Designing a nanobody against a Leptospira methylesterase/glutaminase

The target is a putative protein-glutamate methylesterase/protein-glutamine glutaminase from Leptospira interrogans serogroup Icterohaemorrhagiae serovar Lai. The site combines an exposed strand with neighboring helices and loops, where hydrophobic side chains lie among charged ones.

Target sequence: MNYEAIVIGVSAGGINAMKTILPTLPTQFGIPIVIVQHIGARSDGEWFRILEKLCNIKIKEAEEKEEIKSGMVYVAPPNYHLLIEKDKTFSFSIGERVNFSRPSIDVLFETASEVYEDKLIGVILTGANSDGAQGLKKIKENGGLAVVQDPLTAEIALMPRSAIEATSVDYVLSLEKIAELFIRLDQNNLEQR

Starting binder, a 122-residue nanobody: EVQLVESGGRLVRTGGSLRLSCAASGFSFRSSAMGWFRQAPGKEREVVAAIDRNGLFTWHADSVKGRFTISRDNAKNTVYLQMNSLKPEDTAVYYCAAFPWYSDGPFNAKYWGQGTQVTVSS

A model of the two together, with the target as the first chain:
């Protein structure tokens, strides 16, 4: 199976979780990654800059109408929902908070699932609310892969536990094993080209 | 109806080799993580090996690392356990199992086979 995108949802503990995963990805990593990290409305949205310095791949804030390209990591800006459109570009919405959040993990996951279908990897990591659980369910319903951080290893287990309760997930793994899974799935894509 | 049917268990001598097979039906095998457990007389059932849906990850108990290898063939809906350098301590009923997801433990199976007897003689 060739996967075309990874979507990641995180909240409390998320920066440390991403410091475990993203720096391990090699320069040639091809699958684009799109992240919702719950952040406050008053955040300047620059939280990822230190993380990017640790990584071999580029991390940037998603821009409206921007094409989603291989080898990139995109992060949702503060105070907007991040959507993926049918033409695989980003759009923003200033709609109501979803699960008390904007950006909401569910909004990203549901829109991505309708575009990428069975070529999507949905990932839920550490966090303090249930945002992302319904979106991961939608990804699984559309044939995508569902990956959850092992709640026993999560800084805050509520988000991964909520996701496991909402749908039949494919993997429950430590952060280090999730990173290894990404690398192996990317290698599979290359071998099938 | 879900079925996991093990085969290949028999009597072998110490140092011998044996390959177990488990034919699966009645569920989405290609989406499922699979494993092998064993239960020796008077002992609790223990996990021996696990494999994810695509064969990208395997896990083996320390007692069998380097001697046993789990594998799968999704075209045939079959999971295997290759057992080499067998020891009398490997004598047990071996069970095929399906997991709700792949992990590195704890290993809680959703479906079980009926088991196949492996006996390793001195």
């Amino acid at each position: 199976m060739n996967y075309e995108a990874i979507v990641i949802g995180v909240s409390a503990g998320g920066i440390n979780a991403m410091k475990t995963i993203l720096p391990t990805l090699p320069t040639q990593f091809g699958i684009p990654i799109v992240i919702v990290q719950h952040i406050g409305a008053r955040s300047d949205g620059e939280w990822f800059r230190i993380l990017e310095k640790l990584c071999n791949i580029k991390i940037k804030e998603a821009e409206e109408k921007e094409e989603i390209k291989s080898g990139m990591v995109y992060v949702a800006p503060p105070n907007y929902h991040l959507l993926i459109e049918k033409d695989k570009t980003f759009s923003f919405s200033i709609g109501e908070r979803v699960n008390f959040s904007r950006p909401s993990i569910d909004v990203l996951f549901e829109t991505a699932s309708e575009v990428y279908e069975d070529k999507l990897i949905g990932v839920i990591l550490t966090g303090a609310n249930s945002d992302g659980a319904q979106g991961l369910k939608k990804i699984k319903e559309n044939g995508g892969l569902a990956v959850v951080q092992d709640p026993l290893t999560a800084e805050i287990a509520l988000m991964p536990r909520s996701a496991i309760e909402a749908t039949s997930v494919d993997y429950v793994l430590s952060l280090e094993k999730i990173a290894e899974l990404f690398i192996r799935l990317d290698q599979n894509n290359l071998e099938q080209r | 109806e879900v079925q996991l049917v093990e085969s290949g268990g028999r009597l072998v001598r110490t140092g011998g080799s044996l390959r177990l097979s488990c034919a699966a039906s009645g569920f989405s095998f290609r989406s499922s993580a699979m494993g092998w457990f064993r239960q020796a007389p008077g002992k609790e059932r223990e996990v021996v090996a696990a494999i994810d849906r695509n064969g990208l990850f395997t896990w083996h108990a320390d007692s069998v690392k380097g001697r046993f290898t789990i594998s799968r063939d999704n075209a045939k809906n079959t999971v295997y356990l290759q057992m080499n350098s067998l020891k009398p301590e490997d004598t047990a009923v071996y069970y095929c199992a399906a997991f709700p997801w792949y992990s590195d433990g704890p290993f809680n199976a959703k479906y079980w086979g009926q088991g196949t007897q492996v006996t390793v003689s001195s």

Numbering runs sequentially along each chain. The binder's CDR3 loop lies along target residues Val169 to Leu173, while CDR2 reaches the target helix bearing Lys177 to Leu185. All structures and outcomes here are computed, and none is measured in a lab. Each step makes replacements in the baseline, the best binder so far, and is compared with it.

1. What does Pro100→Lys + Asp104→Glu + Gly105→Thr do? Prediction: The calculation disfavors it. In CDR3, Glu104 preserves the salt bridge to target Lys177, while positions 100 and 105 still only graze the target. Binder Arg53 stops packing against target Asp170, but other contacts form, so the cause is unclear.

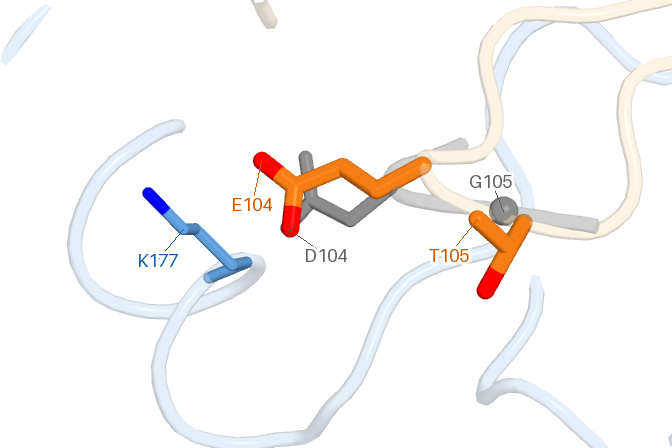
Asp104→Glu + Gly105→Thr near target Lys177, with old side chains gray, new ones orange and target residues blue. Here and below, any dashes link polar atoms that lie close in one sampled model; the description keeps to bonds found in a majority of the models.

2. How does Ser31→Asn + Phe57→Val + Trp101→Phe + Tyr102→Leu fare? Prediction: The predicted affinity falls sharply, and the binder has no reliable placement. Ser31 was marginal, but Phe57 covered the target helix, and Trp101 and Tyr102 lay along the target strand. Shrinking these aromatics together probably removes too much packing.

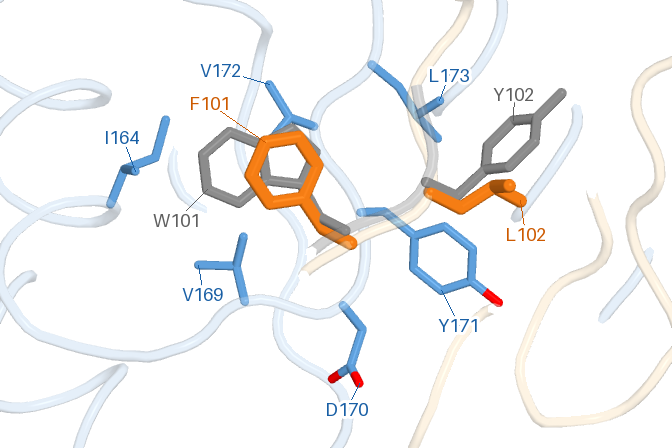
Trp101→Phe + Tyr102→Leu with target Ile164 and Val169 to Leu173.

3. What follows from Arg53→Lys + Trp101→Tyr + Gly105→Thr? Prediction: This is a poorer predicted binder. Lys53 keeps the salt bridge to target Asp170 but leaves target Leu145, and Tyr101 trades target Ile164 for Asp170. Binder Asp104 also loses its salt bridge to target Lys177, which may contribute.

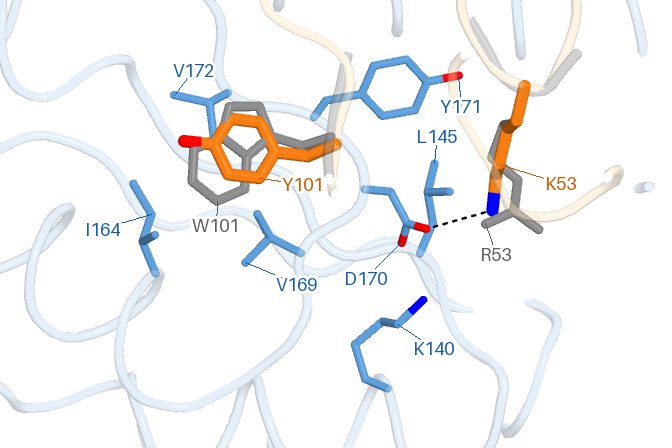
Trp101→Tyr + Arg53→Lys with target Leu145, Ile164 and Asp170.

4. What about Arg53→Asn + Phe57→Val + Pro100→Met + Ser103→Trp? Prediction: It is expected to hurt greatly, and the pose becomes uncertain. CDR2 gives up the charge that paired with target Asp170 and the ring that covered the helix, while CDR3 gains bulk. Any of these could be responsible.

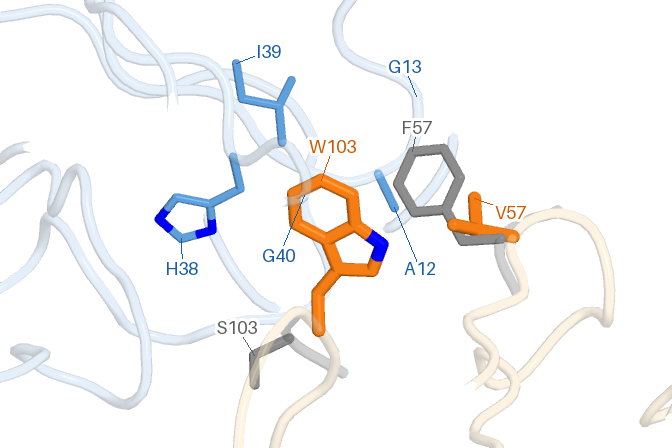
Phe57→Val + Ser103→Trp, with the old binder overlaid on the new pose, near target Ala12, His38 and Ile39.

5. How does Arg53→Gln + Leu56→Trp + Tyr102→Ile compare? Prediction: It is strongly disfavored by the calculation, which finds no dependable pose. Neutral glutamine cannot form the salt bridge to target Asp170. The other replacements reshape side chains that rested on target Arg184 and Leu185, and on target Tyr171 and Leu173.

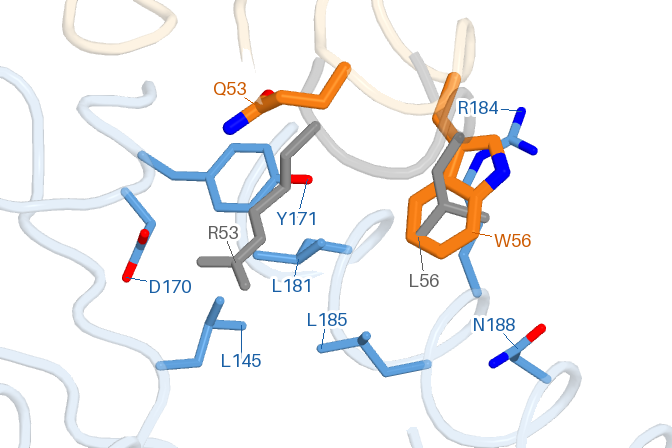
Leu56→Trp + Arg53→Gln with target Asp170, Arg184 and Leu185.

6. What does Arg53→Lys + Asp104→Glu + Gly105→Thr + Pro106→Thr do? Prediction: The predicted affinity increases, and this becomes the baseline. Both salt bridges survive, and the longer Glu104 also packs against target Lys177. Thr105 hydrogen-bonds to target Asp150, and Thr106 brushes target Leu152. Only Pro106→Thr has not been tried before, so removing proline may let the loop settle, though its effect is not isolated.

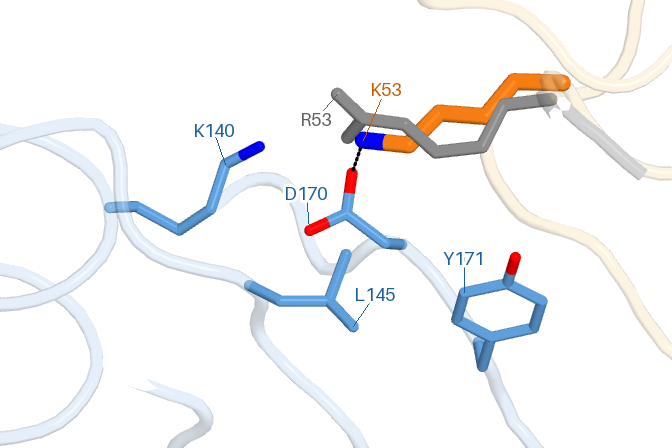
Arg53→Lys with target Lys140, Leu145, Asp170 and Tyr171.

7. What comes of Asn54→Leu + Trp101→Tyr + Asn108→Leu? Prediction: A better predicted binder results and is carried forward. Position 54 leaves target Met1 and lightly meets target Tyr171 and Leu185, surroundings that may suit leucine. Tyr101 again exchanges target Ile164 for Asp170, against which binder Lys53 now packs too. Leu108 makes no lasting contact, and the credit cannot be divided.

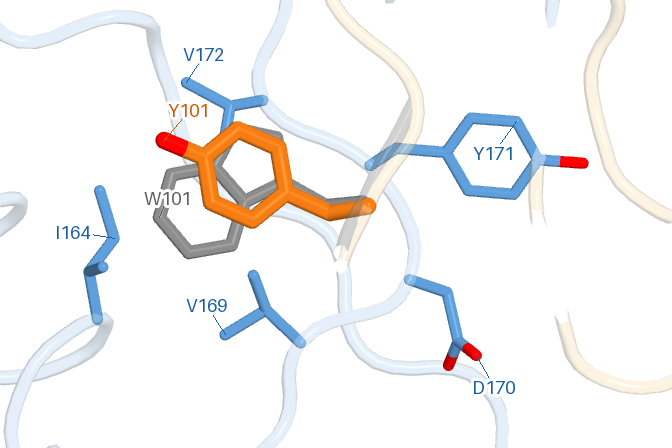
Trp101→Tyr with target Ile164, Val169, Asp170 and Val172.

8. How does Lys53→His + Phe57→Trp + Tyr102→Ala + Glu104→Asp fare? Prediction: The predicted affinity decreases steeply. The salt bridges to target Asp170 and Lys177 disappear, and Trp57 loses the packing on target Glu180, Leu181 and Arg184. Ala102 retains its backbone hydrogen bonds but no longer reaches target Leu173, suggesting that backbone pairing alone is insufficient.

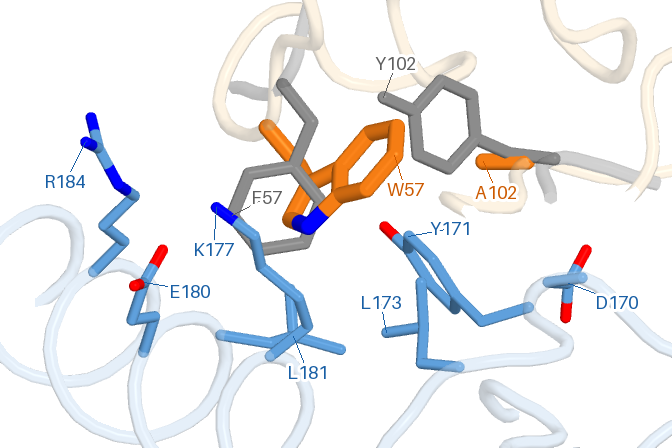
Tyr102→Ala + Phe57→Trp with target Tyr171, Leu173, Leu181 and Arg184.

9. What about Leu54→Asn + Phe57→Tyr + Thr105→Tyr? Prediction: This is a far poorer predicted binder, with no trustworthy placement. Asn54 restores a starting residue, Tyr57 adds a hydroxyl to the helix-facing ring, and Tyr105 replaces the small hydrogen-bond partner of target Asp150. Crowding by either tyrosine is plausible.

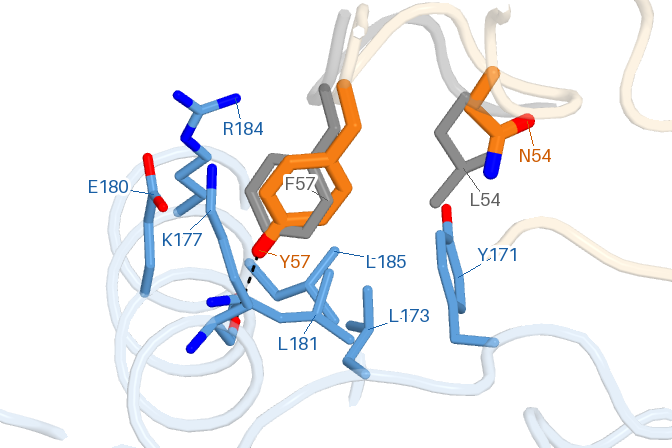
Phe57→Tyr + Leu54→Asn with target Tyr171, Leu181 and Leu185.

10. What follows from Phe57→Tyr + Ser103→Met + Glu104→Trp + Thr105→Asn? Prediction: The calculation heavily disfavors it. Tyr57 hydrogen-bonds to the target helix backbone, and Met103 packs against target Val172. These gains apparently cannot offset losing the salt bridge to target Lys177, the hydrogen bond to target Asp150 and the packing of binder Tyr102 on target Tyr171.

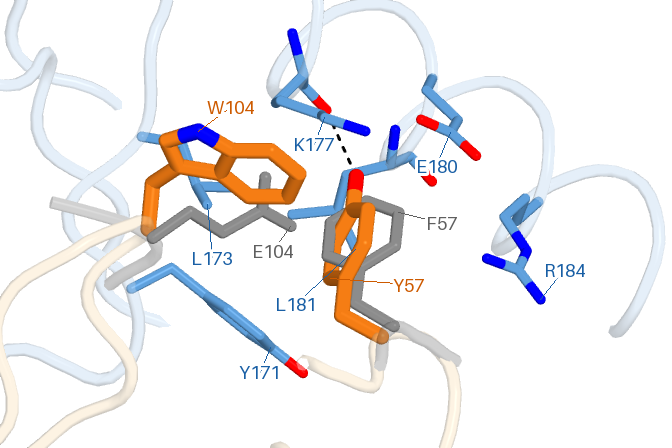
Phe57→Tyr + Glu104→Trp with target Tyr171, Lys177 and Leu181.

11. What does Glu104→Asp + Thr105→Gly do? Prediction: Restoring these starting residues is expected to hurt. The shorter Asp104 hydrogen-bonds to target Ser174 and loses the salt bridge to target Lys177, while Gly105 lets go of target Asp150. This supports Glu104 and Thr105 as a pair in the present loop.

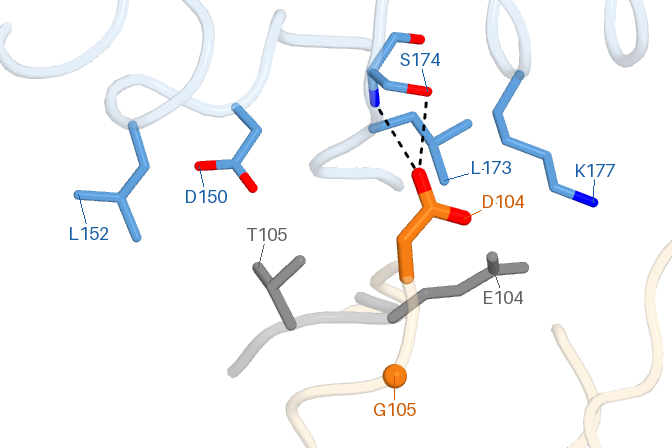
Glu104→Asp + Thr105→Gly with target Asp150, Ser174 and Lys177.

12. How does Phe99→Leu + Tyr102→Phe compare? Prediction: The predicted affinity is essentially unchanged, and the baseline stays. Position 99 has no stable target contact. Phe102 keeps the backbone hydrogen bonds and the packing on target Tyr171 and Leu173, so the tyrosine hydroxyl appears dispensable.

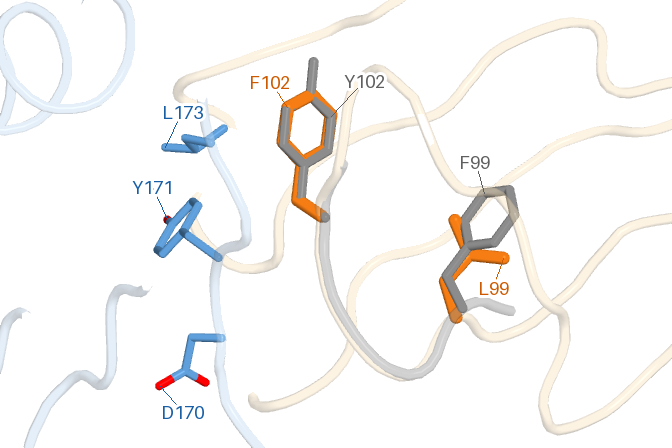
Tyr102→Phe + Phe99→Leu with target Asp170, Tyr171 and Leu173.

13. What comes of Leu56→Gln + Phe57→Glu + Pro100→Met? Prediction: The predicted affinity falls a long way, and no convincing pose emerges. Pro100 was peripheral, but Leu56 and Phe57 covered target Leu185 and Leu181. Polar replacements probably suit that patch poorly, and Glu57 could repel target Glu180.

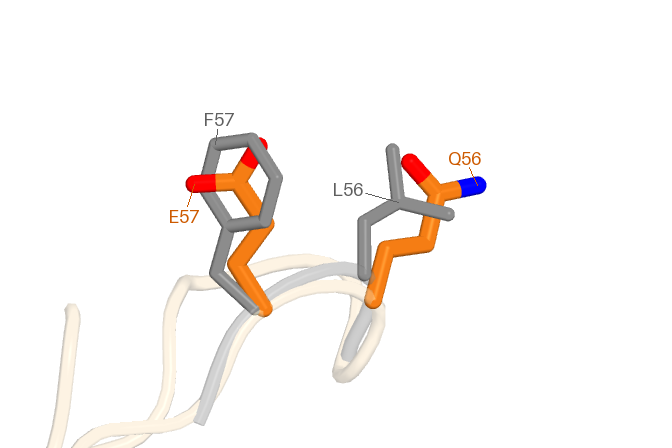
Phe57→Glu + Leu56→Gln, with the old binder overlaid on the new pose and no target residue close enough to draw.

14. What about Phe29→Ile + Phe99→Leu? Prediction: The predicted affinity rises slightly, making this the baseline. Neither position, in CDR1 and CDR3 respectively, steadily touches the target before or after, and binder Phe57 loses its packing on target Leu173. The contacts do not explain the gain.

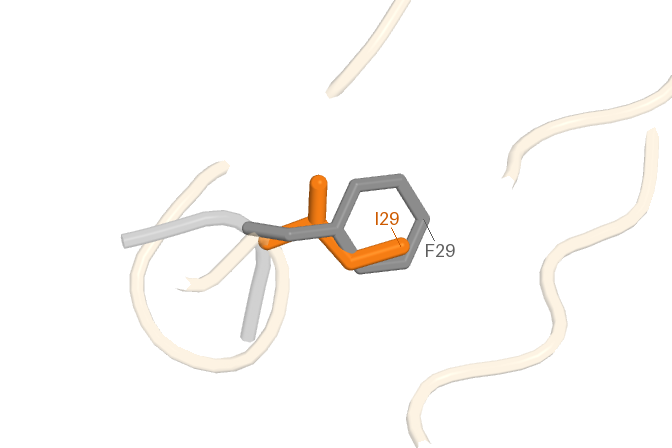
Phe29→Ile, with no target residue close enough to draw.

15. How does Lys53→Arg + Leu108→Glu fare? Prediction: The calculation finds little difference, so the baseline is kept. Arginine, like lysine, pairs with target Asp170 despite the nearby positive charge of target Lys140. Position 108 still forms no lasting contact.

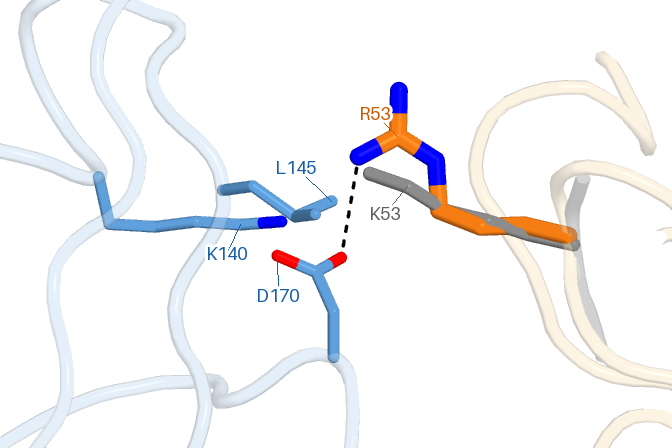
Lys53→Arg with target Lys140, Leu145 and Asp170.

16. What follows from Asp52→Tyr + Leu54→Met + Glu104→Asp + Thr106→Tyr? Prediction: It is expected to hurt severely, leaving the placement unresolved. Bulky rings replace Asp52, which hydrogen-bonded to target Tyr171, and Thr106, which skimmed target Leu152. Crowding is possible, as is a cost from shortening the partner of target Lys177.

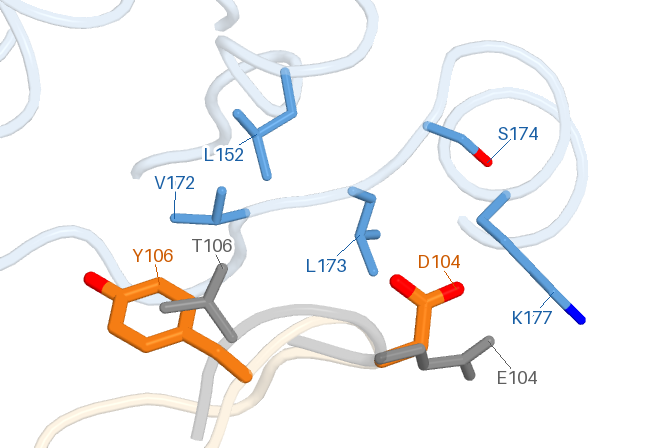
Glu104→Asp + Thr106→Tyr with target Leu152, Ser174 and Lys177.

17. What does Leu56→Glu + Tyr101→Leu + Ser103→Phe + Thr105→Asn do? Prediction: The predicted affinity decreases greatly. Glu56 gains a hydrogen bond to target Asn188 but loses the backbone hydrogen bond to target Arg184 and the packing on target Leu185. Leu101 leaves target Asp170, and Asn105 releases target Asp150. New packing by Phe103 on target Asp150 and Val172 apparently cannot compensate.

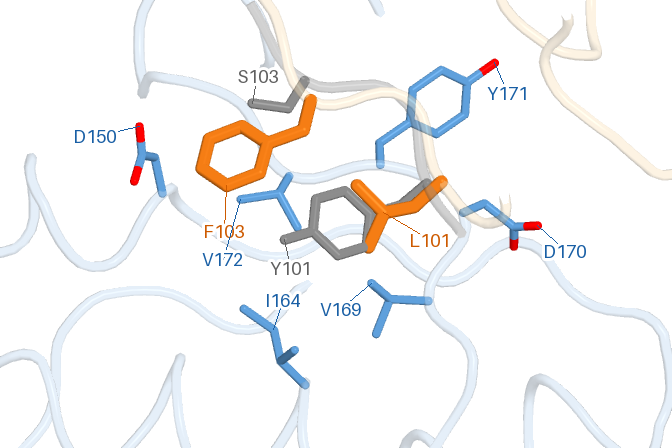
Tyr101→Leu + Ser103→Phe with target Asp150, Val169, Asp170 and Val172.

18. How does Asp52→Tyr + Phe57→Trp compare? Prediction: It gives a much poorer predicted binder whose pose is uncertain. Both CDR2 residues already fitted against the target, Asp52 at target Tyr171 and Phe57 on the helix, so there may be little room for larger side chains.

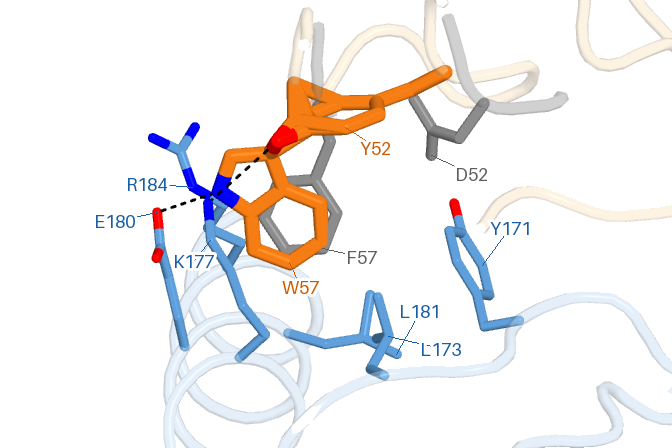
Phe57→Trp + Asp52→Tyr with target Tyr171, Leu181 and Arg184.

19. What comes of Ser32→Tyr + Lys53→Arg + Thr106→Ser + Leu108→Asn? Prediction: It is slightly disfavored by the calculation. Arg53 keeps the salt bridge, and positions 32 and 108 make no steady contact. Ser106 loses a light touch on target Leu152, while binder Leu56 and Phe57 lose packing on target Arg184 and Lys177 respectively, perhaps explaining the dip.

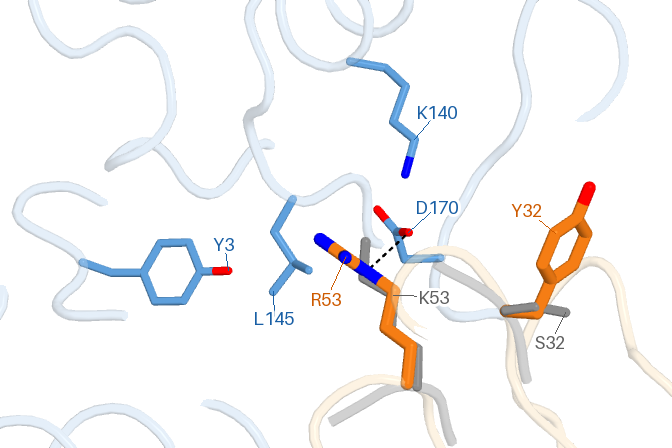
Lys53→Arg + Ser32→Tyr with target Tyr3, Lys140, Leu145 and Asp170.

The best design is the baseline from step 14, which carries the replacements of steps 6, 7 and 14. It is a far better predicted binder than the start, and its interface is modelled with confidence.

Final sequence: EVQLVESGGRLVRTGGSLRLSCAASGFSIRSSAMGWFRQAPGKEREVVAAIDKLGLFTWHADSVKGRFTISRDNAKNTVYLQMNSLKPEDTAVYYCAALPYYSETTFLAKYWGQGTQVTVSS

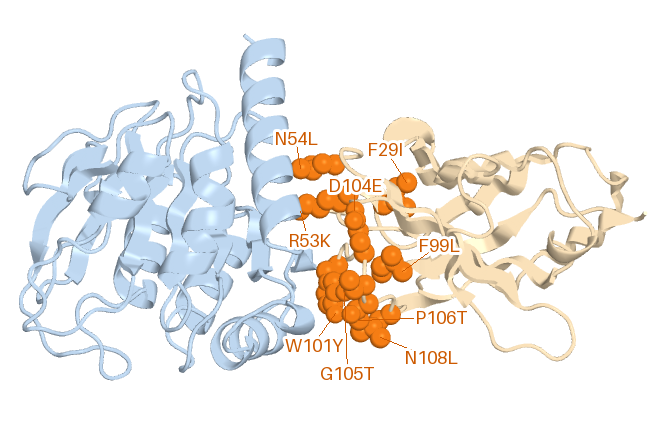
The final complex, with the target pale blue, the binder pale orange and side chains that differ from the start as orange spheres.

What does this target want from a binder? Along its strand, the predictions favor aromatics at binder positions 101 and 102. Tyr101 packs around target Val169 and Val172, while Tyr or Phe at 102 covers target Tyr171 and Leu173 and pairs with the backbone of target Asp170 and Val172. Against the helix, they favor the binder's hydrophobic Leu56 and Phe57. Around this core they favor matched polar partners: Asp52 for target Tyr171, Lys or Arg at 53 for target Asp170, Glu104 for target Lys177 and Thr105 for target Asp150.

The predictions disfavor designs that replace binder Leu56 or Phe57, remove the ring at 102 or the positive charge at 53, or put bulky side chains at 52 or 103. Those replacements always come with others, so these warnings rest on recurring patterns and do not establish the cost of any single one.